A phenylalanine in a loop of the target, an RNA-binding protein from Pseudomonadota, lay among several side chains of the starting minibinder. The surrounding site combined aromatic residues with a group of arginines.

Target sequence: MSADPARLANRSIKESSIKALSIVRPSGSRIAAGEKILEVRRWPAGLAPSEDLLIVENGRFLHAEGDEDADGIAVAIVRVKAVRPFVHADVQAACASYFEEGWLAWELSDVRPLDGAMPVRAARGIYEVDFAWDV

Starting binder sequence: QITLDEFWEYAGDFVLIDDDDLKIDLYKEDIEVDGEPKVLIIVVMTDDDGNTTTHTRIVPPLNQ

Co-folded model of the target and the binder:
Amino acid sequence: MSADPARLANRSIKESSIKALSIVRPSGSRIAAGEKILEVRRWPAGLAPSEDLLIVENGRFLHAEGDEDADGIAVAIVRVKAVRPFVHADVQAACASYFEEGWLAWELSDVRPLDGAMPVRAARGIYEVDFAWDV
Amino acid sequence: QITLDEFWEYAGDFVLIDDDDLKIDLYKEDIEVDGEPKVLIIVVMTDDDGNTTTHTRIVPPLNQ
């Protein structure tokens, strides 16, 4: 039996750290579907437009410092091409049911949906996860 | 106070703007509109300074 890990996988697998953002359902699935083209937060993403961002969808809010949710699901990989003020005209593109002044719209691009079968922990802010995908 | 799963049963098309730095509390209240029973869904967002913002929607009861 060969010790070559690539042979055992019968394909090329890249394991790498990727930055991730958790979002409560159904917003992550709407990003994956191309329906939600703006993410809305009170803080800037801090990502270059060429950086991949993993979207992790989970089922509860993570307000306390250190909160995590082991039941997150990776739903898409995106990029954030721009961050700008969230304005009332953006409500539909953000798939939001209301508007609040003073938030930021993150313009999403290069949306690559995932199968939704890959569990990934959800955590606060932008965090790093080890994520394996086909190259 | 209701859970996020319970919220979605009443108002599944009501999409929240989520932010880690806000405490988000979800409530429902049985009300009457023009003599018909309805449910008031309430979203309360509280920042670190204690300032609150509230969003509401009136929805049908689950049994009707």

All structures and outcomes came from computation, and none was measured experimentally. Each mutant was compared with its parent, the best design up to that point. Substitutions always refer to the binder.

## Mutant 1: I17Q and D21Q

In the binder's long loop, I17 packed against target V40, F86, A96, Y98 and W103, and D21 formed a salt bridge with target R124. Together, the substitutions were expected to leave the complex about as strong, and the parent was retained. Q17 kept a backbone hydrogen bond to Y98 but left F86 and A96, while Q21 only grazed target R42 and W43. The contacts did not explain why these losses were tolerated.

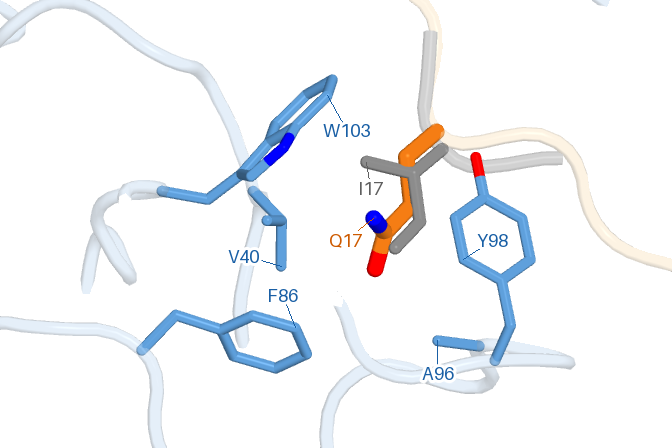
I17Q with target V40, F86, A96, Y98 and W103, showing the old side chain in gray, the new in orange and target residues in blue. Only one of the repeated predictions is pictured each time, with dashes for its possible hydrogen bonds; the description keeps to bonds found in a majority of the models.

## Mutant 2: V15N

Loop residue V15 rested on target C95 and A96, its backbone hydrogen-bonded to S97. Predicted affinity improved over the parent, and V15N was carried forward. N15 preserved those contacts and added hydrogen bonds to target R30 and the C95 backbone. Its amide probably satisfied polar groups that valine could not.

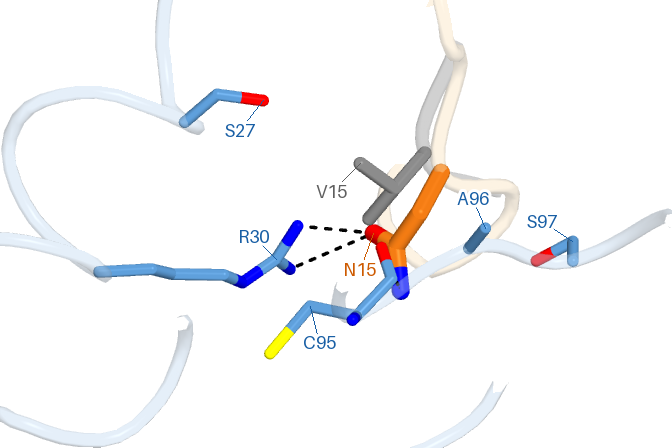
V15N with target S27, R30, C95, A96 and S97.

## Mutant 3: D20L and D47R

Loop residue D20 formed a salt bridge with target R41 and hydrogen bonds with H63, R124 and G125, while D47, in the second strand, brushed target R42. Following both substitutions, the complex showed impaired binding in the model, and they were dropped. L20 packed on target W43, R124 and G125 without the salt bridge. R47 paired with target E100 but brought positive charge near R42. Either substitution may have suited this basic patch poorly.

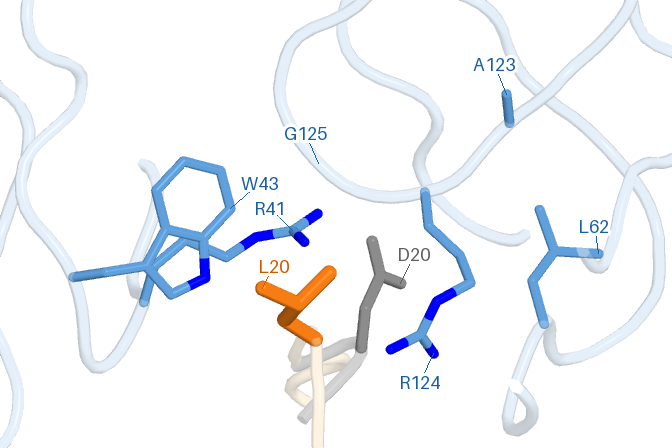
D20L with target R41, W43, L62, A123, R124 and G125.

## Mutant 4: D18N

Loop residue D18 lay against target F61. With D18N, the modelled complex seemed about as tightly bound, so the parent stood. The similarly shaped asparagine kept that contact, suggesting that the charge mattered little here.

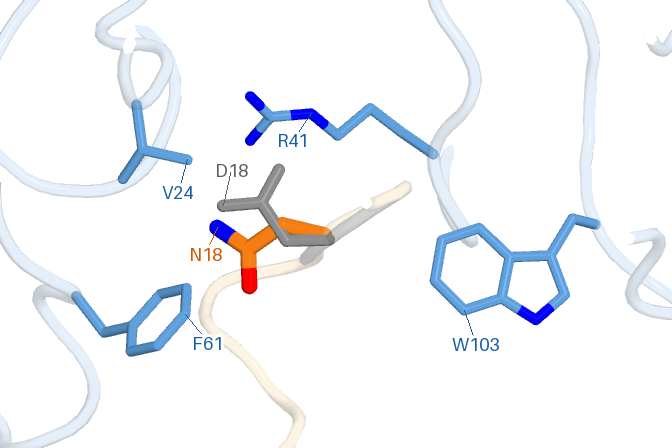
D18N with target V24, R41, F61 and W103.

## Mutant 5: F14L

F14, also in the loop, packed against target S97 and Y98. The substitution was predicted to reduce affinity and was discarded. L14 retained only S97, so the aromatic ring was probably needed to reach the tyrosine.

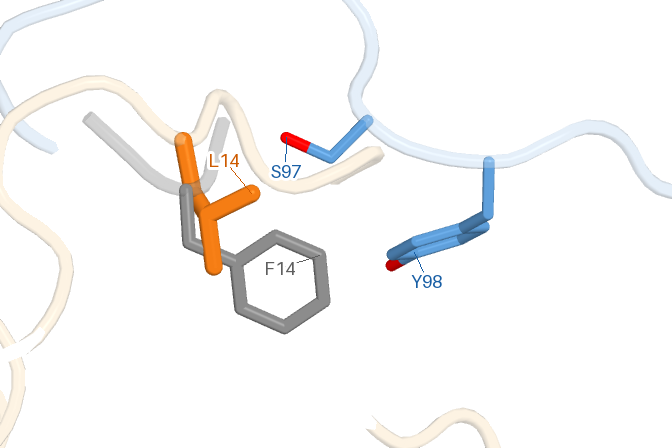
F14L with target S97 and Y98.

## Mutant 6: W8N and D21S

W8, in the binder's helix, covered target R25 and P26, and D21 paired with target R124. The substitutions were expected to strengthen the complex greatly, and both entered the parent. N8 hydrogen-bonded to the R25 backbone, and S21 to target R42. Small polar side chains may have fitted these sites better, although neither substitution was tested alone.

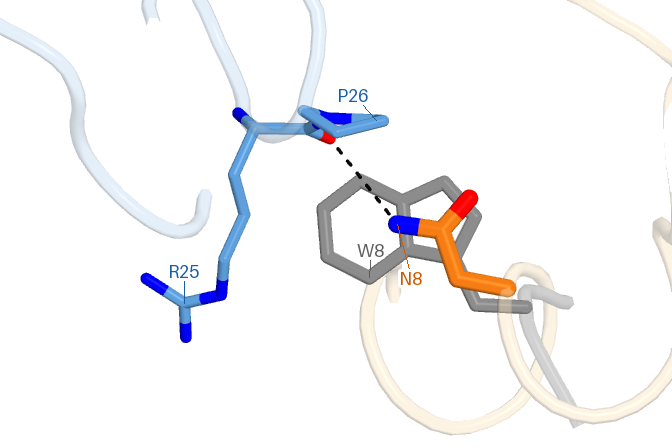
W8N with target R25 and P26.

## Mutant 7: I17Y

I17 sat among target V40, F86, A96, Y98 and W103. Computed affinity declined from the parent, and isoleucine was kept. Y17 added hydrogen bonds to the backbone of target Y98 and E100 but left V40, and the bonds from binder S21 to R42 and binder H55 to E100 disappeared. Unlike the slimmer glutamine, the ring may have crowded the pocket.

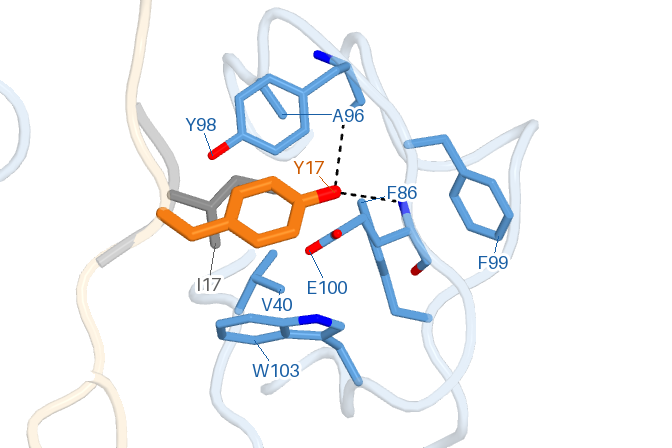
I17Y with target V40, F86, A96, Y98, F99, E100 and W103.

## Mutant 8: I24T

I24, in the first strand, touched target F61. Following I24T, predicted binding improved, and this mutant became the parent. T24 still touched F61, while binder I17 reached target E100 and binder D20 gained contacts with L62 and H63, though it lost its bond to G125. The smaller, still β-branched residue may have let the adjoining loop settle differently.

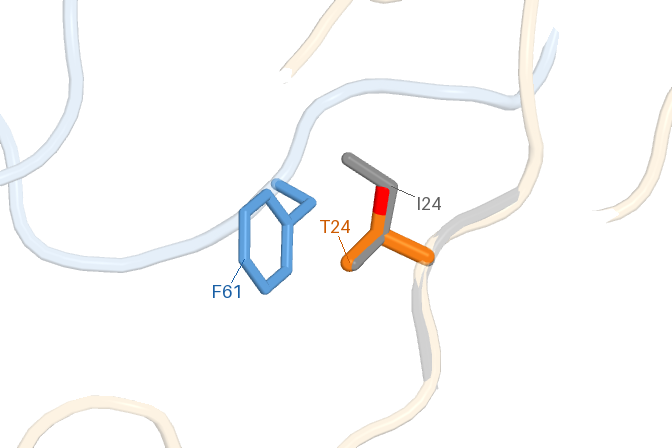
I24T with target F61.

## Mutant 9: K23I

K23, in the same strand, lay against target H63. With K23I, the complex seemed more loosely bound in the model, and lysine was retained. I23 still met H63, but binder D20 and L22 lost their backbone hydrogen bonds to it. Branching near the backbone may have shifted this segment.

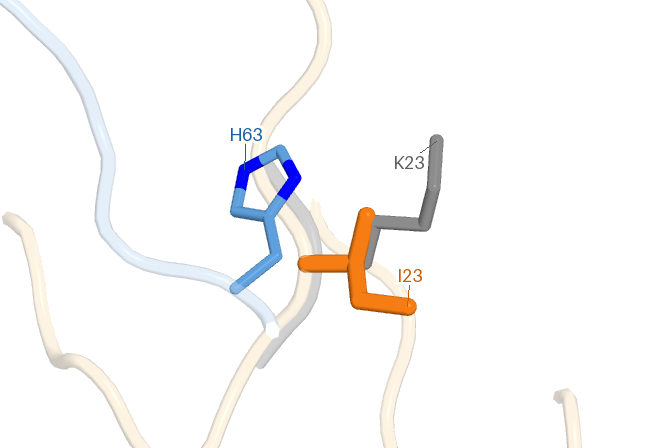
K23I with target H63.

## Mutant 10: T53S

T53, in the third strand, made only glancing contact with target E100. T53S was computed to be affinity-reducing and was not adopted. S53 hydrogen-bonded to E100, but binder I17 lost contact with that residue. Threonine, which favors strands, may have mattered more for the binder's shape than for direct contact.

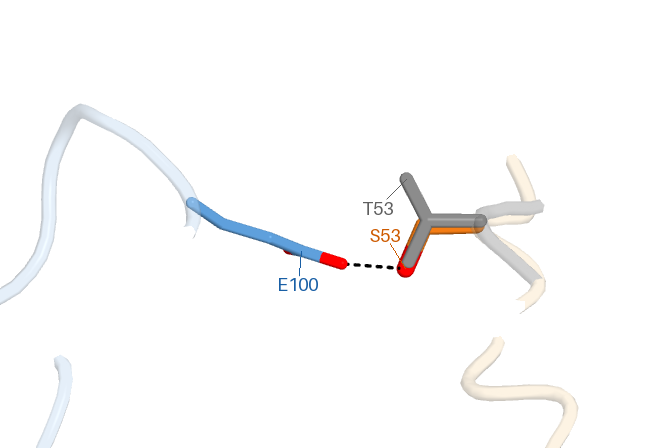
T53S with target E100.

## Mutant 11: L22W

Loop residue L22 packed against target R42 and W103, with a backbone hydrogen bond to H63. L22W was expected to weaken the complex greatly and was set aside. W22 kept the packing, but neither it nor binder D20 bonded to H63. The bulky indole probably displaced the loop.

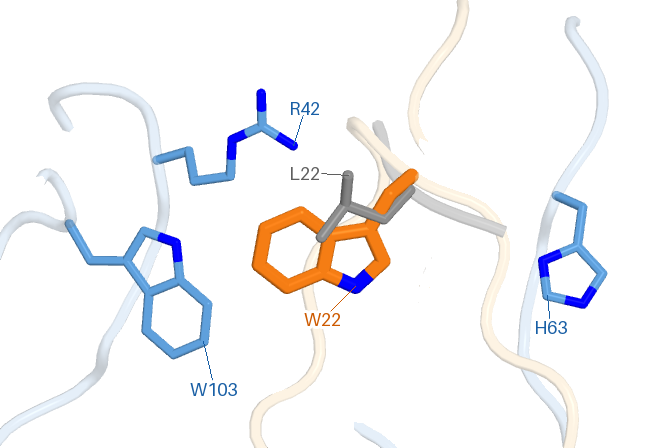
L22W with target R42, H63 and W103.

## Mutant 12: L4T

Helix residue L4 packed against target V24, R25 and G59. Predicted affinity fell far below that of the parent, which was kept. T4 merely skimmed these residues and target R60 and F61, apparently being too short and polar to fill the space.

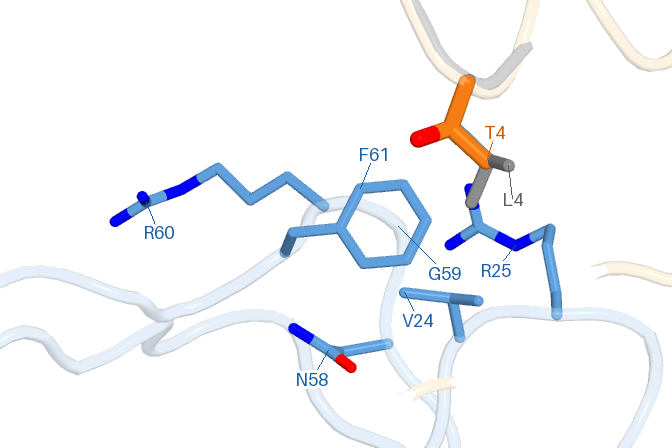
L4T with target V24, R25, N58, G59, R60 and F61.

## Mutant 13: T53R

T53 lay at the fringe of the interface, just touching target E100. Following T53R, modelled binding was severely impaired, and threonine remained. R53 formed a salt bridge with E100 but approached target R42, and binder I17 and M45 lost their E100 contacts. Charge repulsion probably added to the cost of losing threonine that serine had suggested.

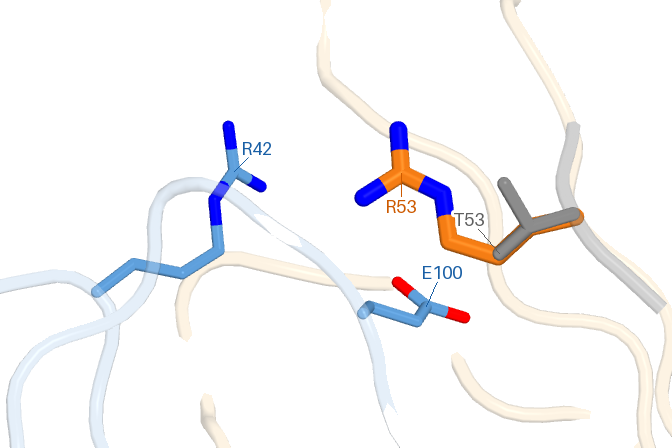
T53R with target R42 and E100.

## Mutant 14: D20Q

D20 now rested on target L62 and R124, with backbone hydrogen bonds to H63 and R124. With D20Q, the predicted complex seemed more loosely bound, and the parent was unchanged. Q20 gained hydrogen bonds to target S22 and G125 but lost L62 and H63. A short acidic side chain may have better suited the surrounding arginines, even without a steady salt bridge.

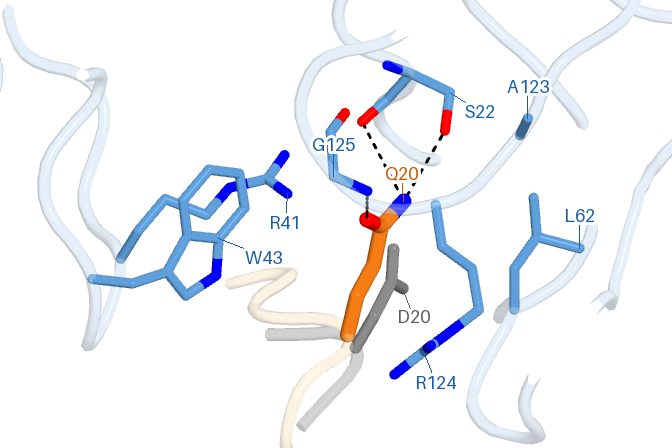
D20Q with target S22, R41, W43, L62, A123, R124 and G125.

## Mutant 15: D20P

Proline was next placed at D20, the loop residue contacting target L62, H63 and R124. It was predicted to reduce affinity and was not kept. P20 preserved the backbone hydrogen bonds but no longer packed on L62. As with glutamine, the loss of aspartate's shape or charge was a plausible cause.

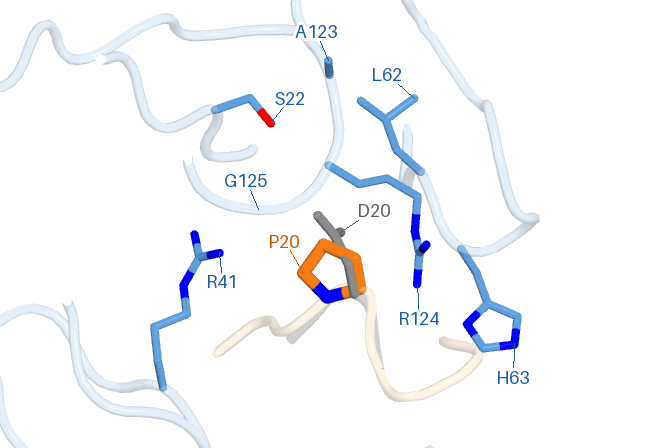
D20P with target S22, R41, L62, H63, A123, R124 and G125.

## Mutant 16: T24I and M45F

T24 touched target F61, and M45, in the second strand, packed against target E100 and W103. The pair was expected to weaken the complex substantially and was discarded. I24 kept the F61 contact, while F45 exchanged methionine's partners for target Y98. Restoring isoleucine undid an earlier gain, and the rigid ring may have added a further cost.

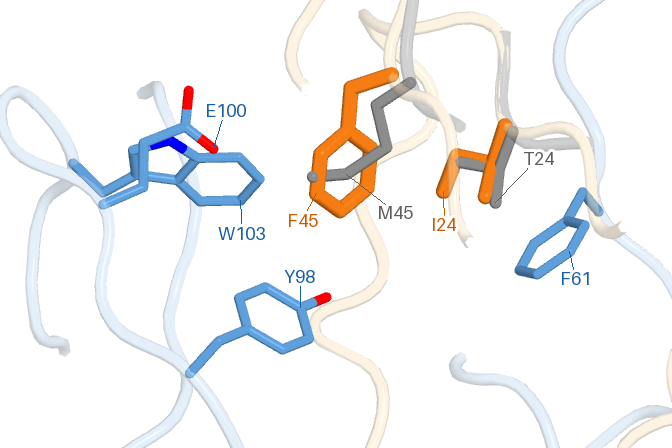
T24I and M45F with target F61, Y98, E100 and W103.

## Mutant 17: D5T

Helix residue D5 formed a salt bridge with target R25. Computed affinity showed no clear departure from the parent, which was retained. T5 made no stable contact with the target, so the bridge probably contributed little.

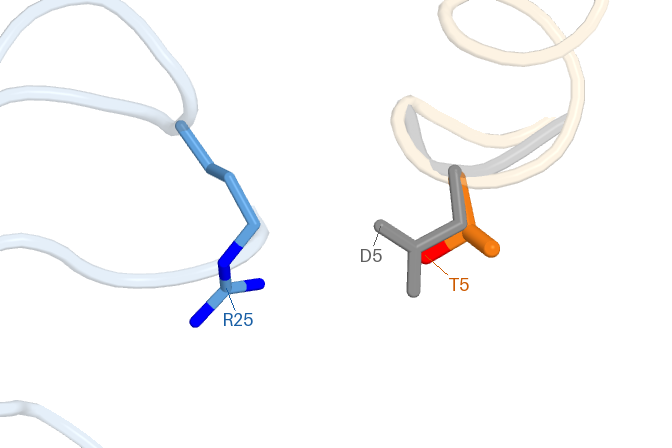
D5T with target R25.

## Mutant 18: D18F and D20L

D18 touched target F61, and D20 contacted target L62, H63 and R124. Following these substitutions, predicted binding was greatly impaired, and neither was kept. F18 stayed on F61, but L20 left H63 and R124 for target S22, V24, F61 and L62, and binder D19 lost its bond to the R42 backbone. Two hydrophobic replacements apparently rearranged the acidic loop, though their separate effects were unresolved.

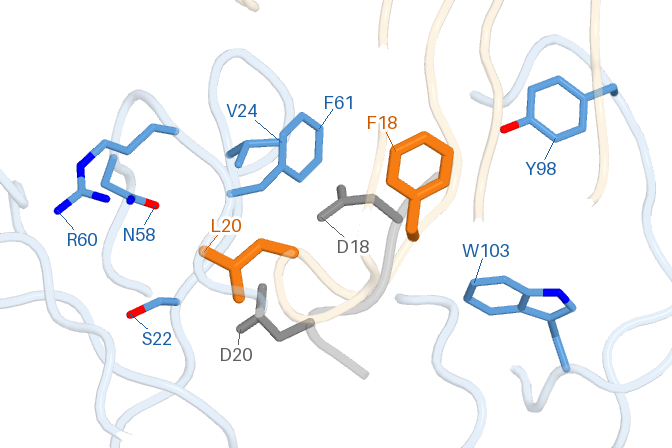
D18F and D20L with target S22, V24, N58, R60, F61, Y98 and W103, the old binder overlaid on the new pose.

## Mutant 19: L4W

L4 occupied the helix position facing target V24, R25 and G59. With L4W, the modelled complex seemed much more loosely bound, and leucine was retained. W4 touched V24, G59 and F61 but left R25, and binder N8 lost its hydrogen bond to the R25 backbone. Taken with L4T, this suggested a site sized for a medium hydrophobic residue.

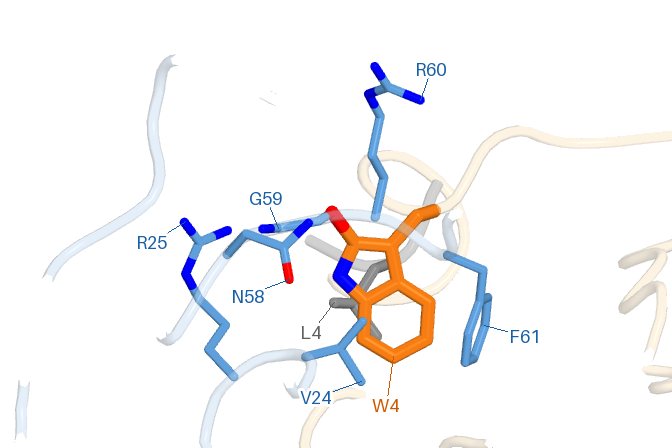
L4W with target V24, R25, N58, G59, R60 and F61.

## Final design and requirements of the target

The best design was mutant 8, carrying W8N, V15N, D21S and I24T. It had a confidently modelled interface and was predicted to bind far better than the starting design.

Final binder sequence: QITLDEFNEYAGDFNLIDDDSLKTDLYKEDIEVDGEPKVLIIVVMTDDDGNTTTHTRIVPPLNQ

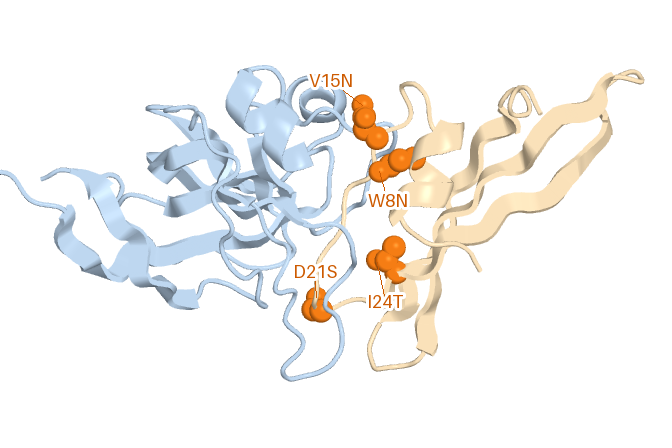
The final complex, with the target in pale blue, the binder in pale orange and side chains differing from the start as orange spheres.

The predictions favored an interface carried mainly by binder residues 13 to 24 and supported by the helix. They preferred leucine at 4 against target V24, an aromatic ring at 14 against Y98, and leucine at 22 against R42 and W103. Isoleucine at 17 suited the pocket by F86 and W103, although glutamine was tolerated alongside D21Q.

Among polar residues, they favored asparagine at 15 beside target R30, aspartate at 20 near R124, lysine at 23 on H63, threonine at 24 and 53, and asparagine at 8 together with serine at 21. Binder D19, bonded to target R42 and W43, was never varied, while the charges at 5 and 18 appeared dispensable.

The predictions disfavored larger rings at 4, 17 and 22, a small polar residue at 4, every replacement tried at 20, and added arginine near target R42. A new hydrogen bond or salt bridge often failed to improve predicted binding when neighboring contacts were lost with it.